An antibody Fv against a plasmid stabilization protein

The surface covered by this binder ran across the strands of a plasmid stabilization protein from Pseudomonadota and onto neighbouring helices and loops, mixing hydrophobic side chains with charged ones. None of the binders was ever made or assayed, so all structures and binding effects are predictions.

The target: MTSVELGRGAIDDLDRITDFLMAHDADNAVERKDELLDALRVLTYAPEIGRRAGTGTRELVVGRAARGYVVRYRYVPRADVAVVISIRHQRESR

The starting Fv: VH: EVQLVESGGGLVQPGGSLKLSCAASGFTFSNDYMNWVRQAPGKGLEWVARISVNLGKPDTYYADSVKDRFTISRDDSKNTAYLQMNNLKTEDTAVYYCARLEWDNGNSTIYWGQGTLVTVSS VL: QTVVTQEPSLTVSPGGTVTLTCGSSTGAVTDAYLANWVQQKPGQAPRGLIGSTNHKISGTPARFSGSLLGGKAALTLSGVQPEDEAEYYCLLIVDKRLVFGGGTKLTVL

Here is the predicted structure of the unmutated complex.
């Protein structure tokens, strides 16, 4: 199984997303965060599922409708690691 | 700003046990992972063990030379990693470093502690 | 079992250029190995210089650069200084494990 590891930027992004959810949709914030983290499990068995985004990176869209997130990551085959670089709301500039 | 401080080294007889600690400061454990690396006197660096958290699941790996004798663990509430060493042998004599691998924009960065000496001798 | 191979020793004059290499027994070294370079001076702890083949770790002097060269990871020092005299280790990450080379002793004279 590929190891899915969060980089510093992805951790910071999760903190921002959590703060936003607590401020604007507190009743659902924990569920939304858990859904996002659960969606990353696909990378443990299908690390190449994301679209190529240049420079050795890939993007995976998770979630539905206007509340989707774009997960940018790098799959490193010989190390057998998928490194999550950033997570942004689908409408954010990259 | 990242600082790693090892402790728990000392002199022990063959067959004995020691527990090493690596206290981290300048960051909080979350999804980072920690390694133990050792260096025998006059020799090169040798990887010993790794612990990480893979989406909430602890994930550990060991060098063949220490498998079944050494156990790596972590206590995130104390920002500390541990290496329990059992059935120590003279070839385990080394300075033991903890090393933190961090991902920065998809790139690996390794930070090193100062080391703690373990001497296994009769 | 992956074996990582480095030159045992190299010599360079102050101000000169030297390239250290890091090879793998299982084939060509690519970006997929996440090669790291580590400096160690006598009596001191290791210090990270380069990660992910060519990424300078914060505080690494500009004269150090990492690359891939001829199927090996490479560390190039341009404009070598006397304080660069040290032992240099490369490591590759293979199946989530760290594999160190034997180290290169760099002499500046």
């Amino acid at each position: 199984m590929t190891s899915v590891e969060l980089g510093r930027g992805a951790i910071d992004d999760l903190d921002r997303i959590t703060d936003f959810l607590m401020a604007h949709d507190a009743d659902n914030a924990v569920e939304r965060k858990d859904e996002l983290l659960d969606a990353l499990r696909v990378l443990t068995y299908a690390p190449e599922i994301g679209r190529r985004a240049g420079t050795g990176t890939r993007e995976l869209v998770v979630g539905r409708a206007a509340r989707g997130y774009v997960v940018r990551y790098r799959y490193v085959p010989r190390a057998d690691v998928a490194v999550v670089i950033s997570i942004r709301h689908q409408r954010e500039s990259r | 700003e990242v600082q790693l401080v090892e402790s728990g080294g000392g002199l022990v007889q063959p067959g004995g046990s020691l527990k090493l600690s690596c206290a981290a400061s300048g960051f909080t454990f979350s999804n980072d992972y920690m390694n133990w690396v050792r260096q025998a006197p006059g020799k090169g660096l040798e990887w010993v063990a790794r612990i990480s958290v893979n989406l909430g699941k602890p994930d550990t790996y060991y060098a063949d030379s220490v498998k079944d004798r050494f156990t790596i663990s972590r206590d995130d509430s104390k920002n500390t990693a541990y290496l329990q060493m059992n059935n120590l042998k003279t070839e385990d004599t080394a300075v033991y470093y903890c090393a933190r691998l961090e991902w920065d924009n998809g790139n690996s960065t390794i930070y090193w502690g100062q080391g703690t000496l373990v001497t296994v001798s009769s | 079992q992956t074996v990582v191979t480095q030159e045992p020793s190299l010599t360079v004059s102050p101000g000169g250029t030297v390239t250290l290499t890091c090879g793998s027994s299982t084939g060509a070294v690519t970006d997929a190995y996440l090669a790291n370079w580590v400096q160690q001076k006598p009596g001191q702890a290791p210090r990270g210089l380069i990660g992910s083949t060519n990424h300078k770790i914060s505080g690494t002097p500009a004269r150090f650069s990492g690359s891939l060269l001829g199927g090996k990871a490479a560390l190039t020092l341009s404009g070598v200084q006397p304080e660069d005299e040290a032992e240099y280790y490369c490591l590759l990450i293979v199946d989530k494990r760290l594999v160190f080379g034997g180290g290169t002793k760099l002499t500046v004279l």

Numbering is sequential along each chain and follows no antibody scheme. Binder residues carry VH or VL, and all others belong to the target. Each round made one replacement in the parent sequence, the best design up to that point.

Round 1 changed VL Ile93, which rested against Ala79, to Leu. As I read the prediction, this was a non-event for binding. The leucine still met Ala79, suggesting that either isomer suited the spot, although VH Trp103 lost its packing against Glu5 and Val81. The replacement was not kept.

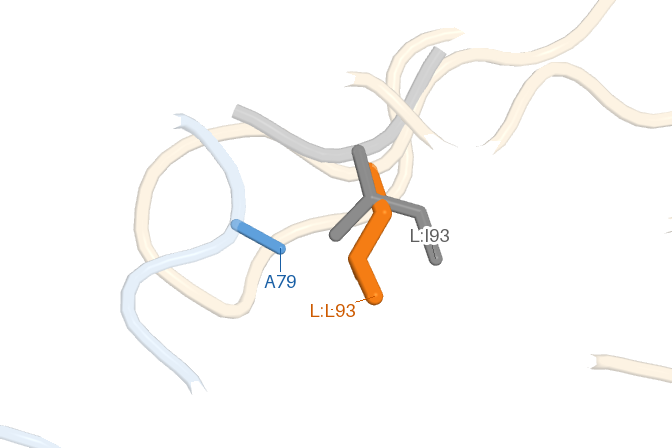
VL Ile93 to Leu beside Ala79, with the old side chain gray, the new one orange and the target's residues blue. Only one of the repeated predictions is pictured each time, with dashes for its possible hydrogen bonds; only those that persist from model to model count as bonds in the text.

Round 2 changed VL Leu34, which lay against Val76 and Ala79, to Tyr. Predicted affinity fell far below that of the parent sequence. The complex could not be modelled reliably, so there were no new contacts to read. The ring was probably too large for this hydrophobic patch, and leucine stayed.

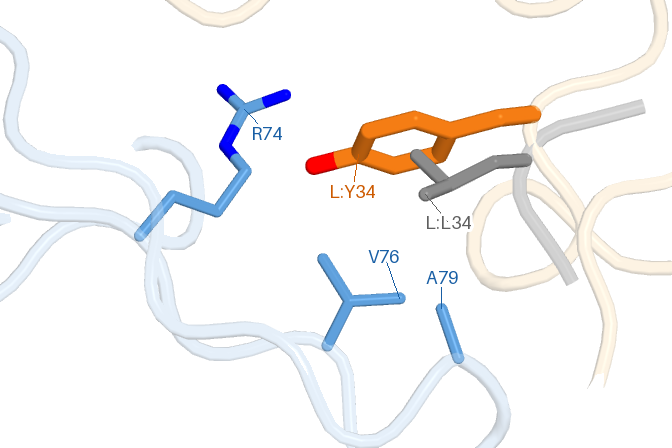
VL Leu34 to Tyr, with target Arg74, Val76 and Ala79.

Round 3 changed VH Arg100, a CDR-H3 residue without a lasting target contact, to Leu. The computed call was that binding stayed flat. Leucine did not engage the target either, and VH Trp103 lost its packing against Glu5. The positive charge seemed to matter little, and the parent sequence stood.

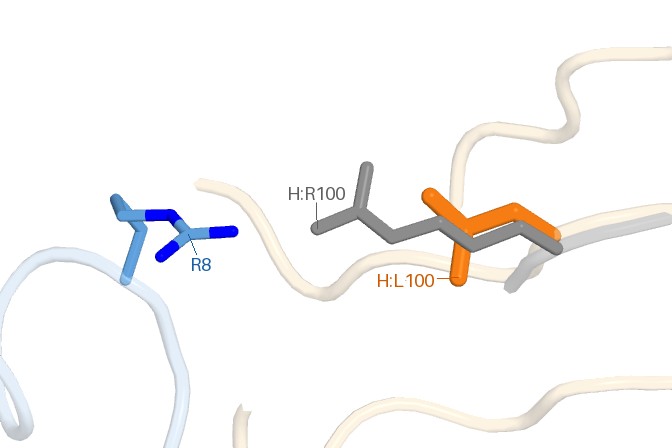
VH Arg100 to Leu, with target Arg8.

Round 4 changed VH Leu55 to Ile. The leucine had nestled against Val4, Leu40 and Arg41, its backbone hydrogen-bonded to Arg41. The variant was predicted to bind about as tightly as the parent sequence and was set aside. Isoleucine also reached Leu6 and Leu37 but gave up that bond. Elsewhere, VH Tyr33 gained a hydrogen bond to the Leu6 backbone and VL Tyr33 lost one to Arg78, so gains and losses may have cancelled.

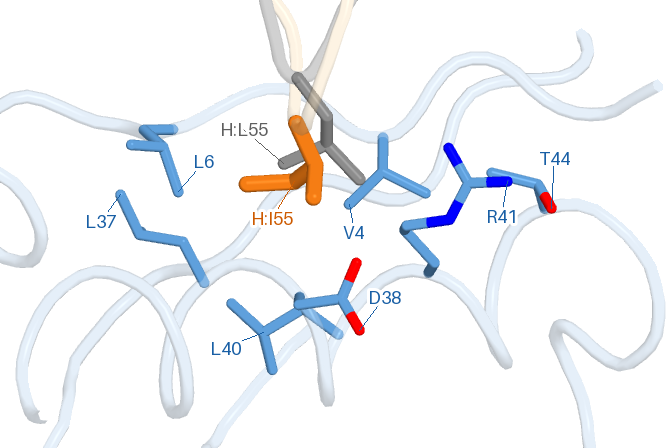
VH Leu55 to Ile, with target residues including Val4, Leu6, Leu37, Leu40 and Arg41.

Round 5 changed VH Ser52, which only grazed Glu5, to Lys. Modelled binding was greatly diminished, and serine stayed. No trustworthy arrangement of the complex emerged. A lysine near a glutamate can look attractive, but Glu5 already had a partner in VH Arg50, and there may have been no room for another long, positive side chain.

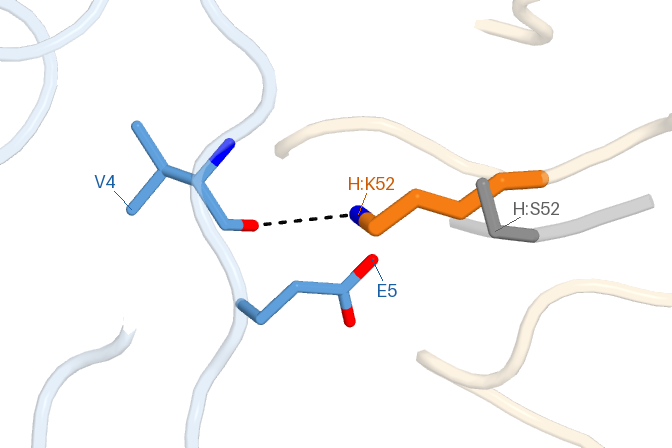
VH Ser52 to Lys, with target Val4 and Glu5.

Round 6 changed VH Thr109, which had no regular hold on the target, to Glu. By prediction, this made the Fv a tighter binder, and it entered the parent sequence. The glutamate showed no persistent contact in this round, though VH Tyr33 gained a hydrogen bond to the Leu6 backbone. Extra negative charge in CDR-H3 may have suited Arg8, which that loop already engaged.

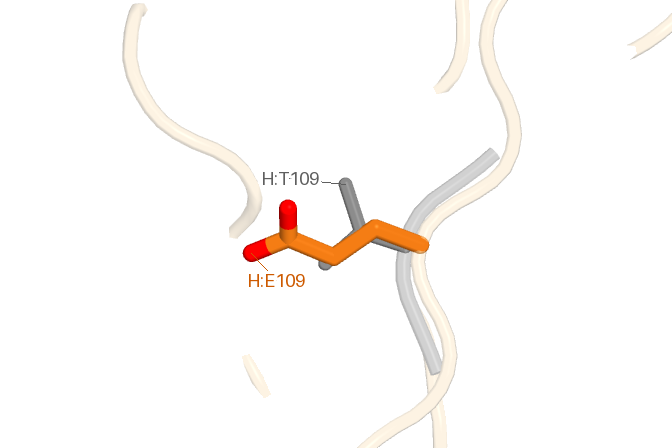
VH Thr109 to Glu, with no target residue near enough to draw.

Round 7 changed VH Asn31, then touching Ile11, to Lys. To my eye, the predicted effect on binding was negligible. The lysine found no stable partner, and VH Trp103 lost its packing against Glu5. The Ile11 contact was apparently worth little, but asparagine remained.

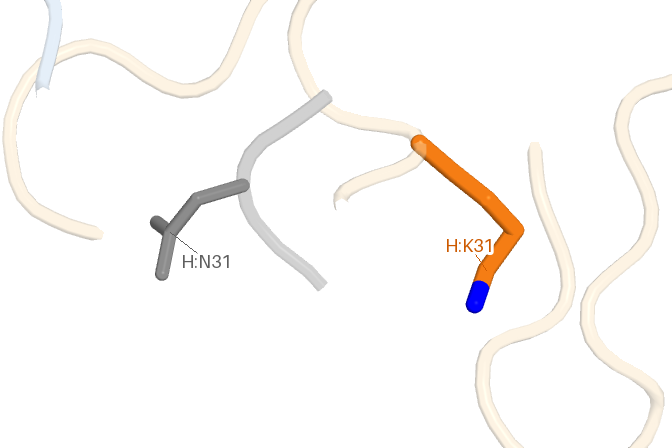
VH Asn31 to Lys, with the old binder laid onto the new pose and no target residue close enough to show.

Round 8 changed VL Asp95, whose backbone was hydrogen-bonded to that of Arg78, to Asn. Computed affinity matched that of the parent sequence, which was retained. The bond survived, presumably because a link between backbones asks little of the side chain.

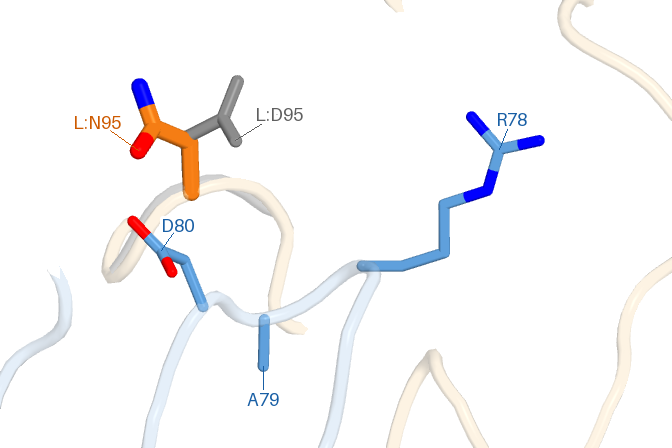
VL Asp95 to Asn, with target Arg78, Ala79 and Asp80.

Round 9 changed VL Leu98, a CDR-L3 residue lacking any consistent target contact, to Phe. Here the call was that predicted binding went up, and the replacement was carried forward. Phenylalanine made no such contact either, so the contacts did not explain the gain. This end of the loop usually lies between VH and VL, where a ring might have steadied their pairing.

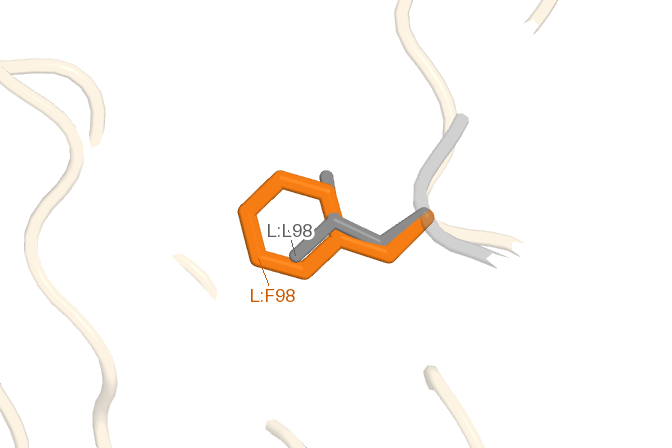
VL Leu98 to Phe, with no target residue within drawing range.

Round 10 changed VH Ser52, by then without a dependable target contact, to Gly. This variant was expected to hold the target about as tightly as the parent sequence and was not adopted. Glycine stayed clear of the target, while VH Asn54 picked up Ser3 and VL Ala32 lost its contacts with Arg78 and Ala79. Taken with the lysine result, this suggested that small size mattered more than the hydroxyl.

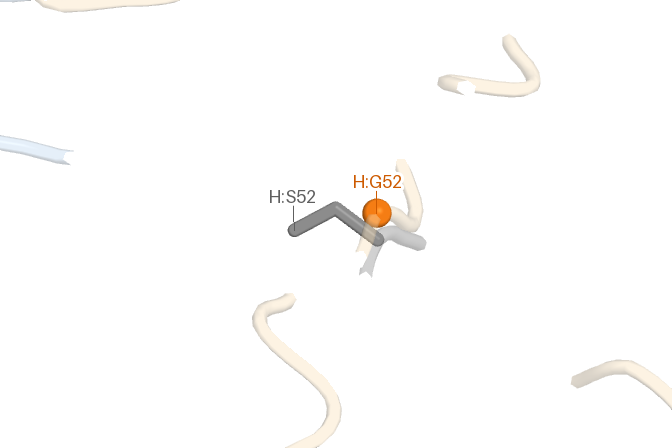
VH Ser52 to Gly, with no target residue near enough to appear.

Round 11 changed VL Leu34, still against Val76 and Ala79, to Val. Predicted binding was enhanced, and valine joined the parent sequence. It kept only Val76, while VH Trp103 lost its packing against Glu5 and VL Ala32 its contacts with Arg78 and Ala79. These losses did not account for a gain. Alongside the tyrosine result, however, the outcome suggested a cramped site that preferred a compact side chain.

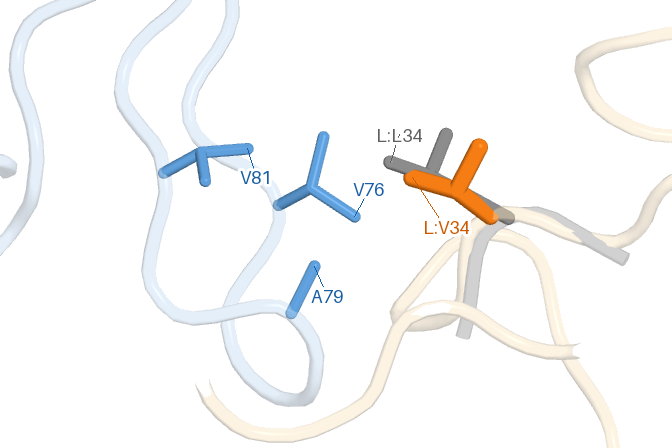
VL Leu34 to Val, with target Val76, Ala79 and Val81.

Round 12 changed VL Tyr33, which leaned on Arg78, to Trp. The modelled binder was neither tighter nor looser, so tyrosine stayed. Tryptophan met the same arginine, and either ring could plausibly offer it a broad, flat face.

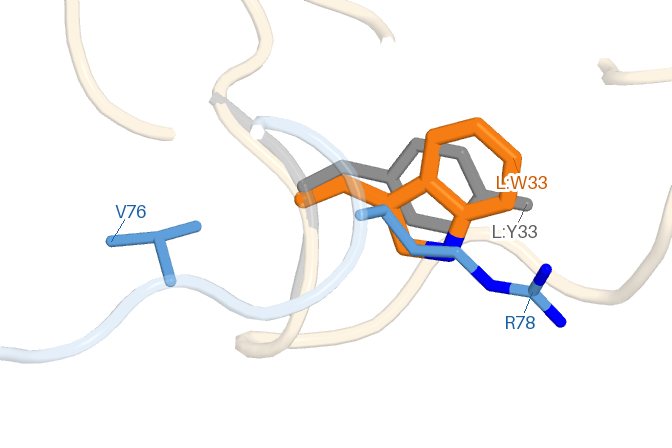
VL Tyr33 to Trp, with target Val76 and Arg78.

Round 13 changed VL Asn54, a CDR-L2 residue with no settled target partner, to Asp. I read the prediction as no real change in binding. The aspartate also went unpaired, probably too far away for its charge to count, and it was not kept.

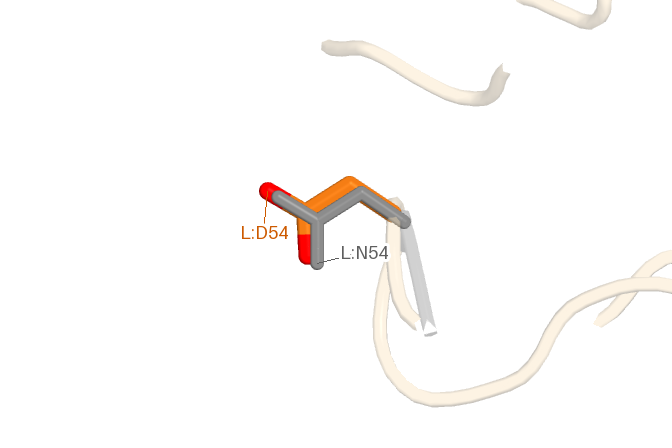
VL Asn54 to Asp, with no target residue close enough to draw.

Round 14 changed VL Val94, which just brushed Arg78 and Ala79, to His. Predicted affinity was level with the parent sequence, which stood. Histidine brushed the same pair, and VL Lys96 gained packing against Asp80. The position appeared peripheral.

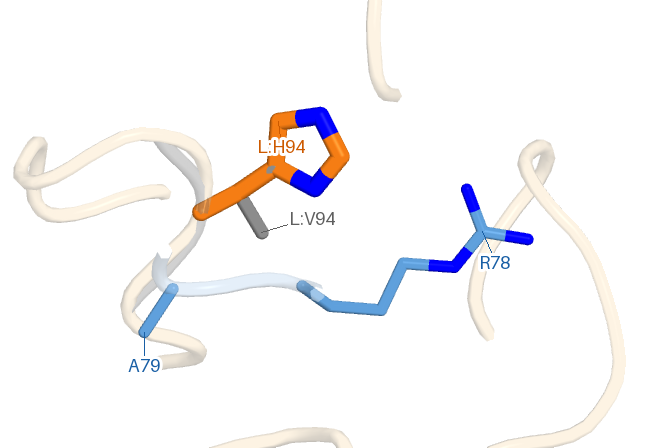
VL Val94 to His, with target Arg78 and Ala79.

Round 15 changed VH Trp103 to Asn. The tryptophan had covered Val81 and Val83, hydrogen-bonded to Glu5 and shared a backbone hydrogen bond with Arg8. The computed call was that binding went sharply down, and tryptophan stayed. Asparagine preserved the backbone bond and Val83 but lost Glu5 and Val81. A small amide probably could not supply both the reach and the hydrophobic surface of an indole.

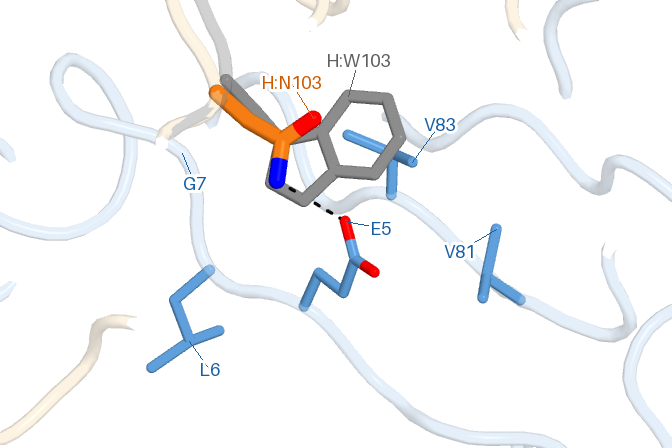
VH Trp103 to Asn, with target Glu5, Leu6, Gly7, Val81 and Val83.

Round 16 changed VL Tyr33, still resting on Arg78, to Glu. The variant was predicted to bind less tightly than the parent sequence and was dropped. Yet glutamate both touched Arg78 and formed a salt bridge with it. Since tryptophan had been tolerated, an aromatic face was probably worth more here than a charge pair competing with water.

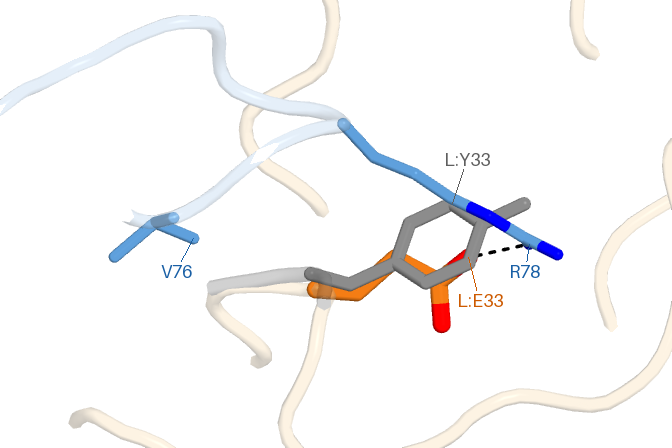
VL Tyr33 to Glu, with target Val76 and Arg78.

The best design overall combined VH Thr109 to Glu, VL Leu98 to Phe and VL Leu34 to Val, and its predicted binding was far better than that of the starting Fv.

Its sequence: VH: EVQLVESGGGLVQPGGSLKLSCAASGFTFSNDYMNWVRQAPGKGLEWVARISVNLGKPDTYYADSVKDRFTISRDDSKNTAYLQMNNLKTEDTAVYYCARLEWDNGNSEIYWGQGTLVTVSS VL: QTVVTQEPSLTVSPGGTVTLTCGSSTGAVTDAYVANWVQQKPGQAPRGLIGSTNHKISGTPARFSGSLLGGKAALTLSGVQPEDEAEYYCLLIVDKRFVFGGGTKLTVL

In its confidently modelled complex, VH Glu109 did form a salt bridge with Arg8, as did VH Glu102 and VH Asp104. This supported the charge explanation for round 6 without proving it.

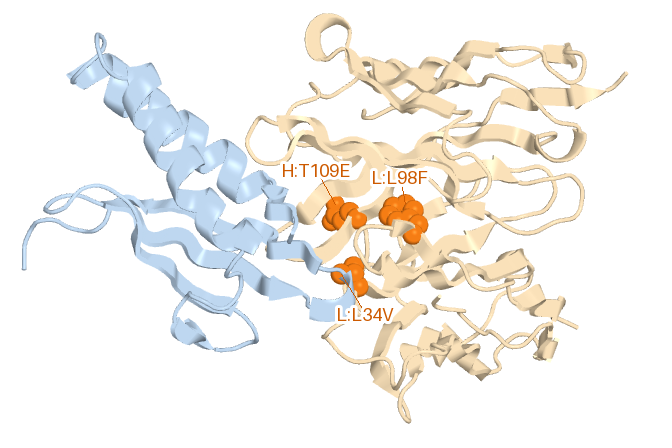
The whole final complex, with the target pale blue, the binder pale orange and the side chains that differ from the start as orange spheres.

For this target, the predictions favored a tryptophan at VH 103 spanning Glu5, Val81 and Val83, with acidic CDR-H3 residues around Arg8. They also favored an aromatic ring at VL 33 against Arg78, a compact hydrophobic side chain at VL 34 against Val76, and phenylalanine at VL 98, whose role seemed indirect. Leucine or isoleucine served at VH 55 and VL 93. The salt bridges from VH Arg50 to Glu5 and from VL Lys96 to Asp80 were present in both the starting and best designs, although neither position was varied. The predictions argued against a long, positive side chain at VH 52, a bulky ring at VL 34, a small polar residue at VH 103, and trading the ring at VL 33 for a salt bridge.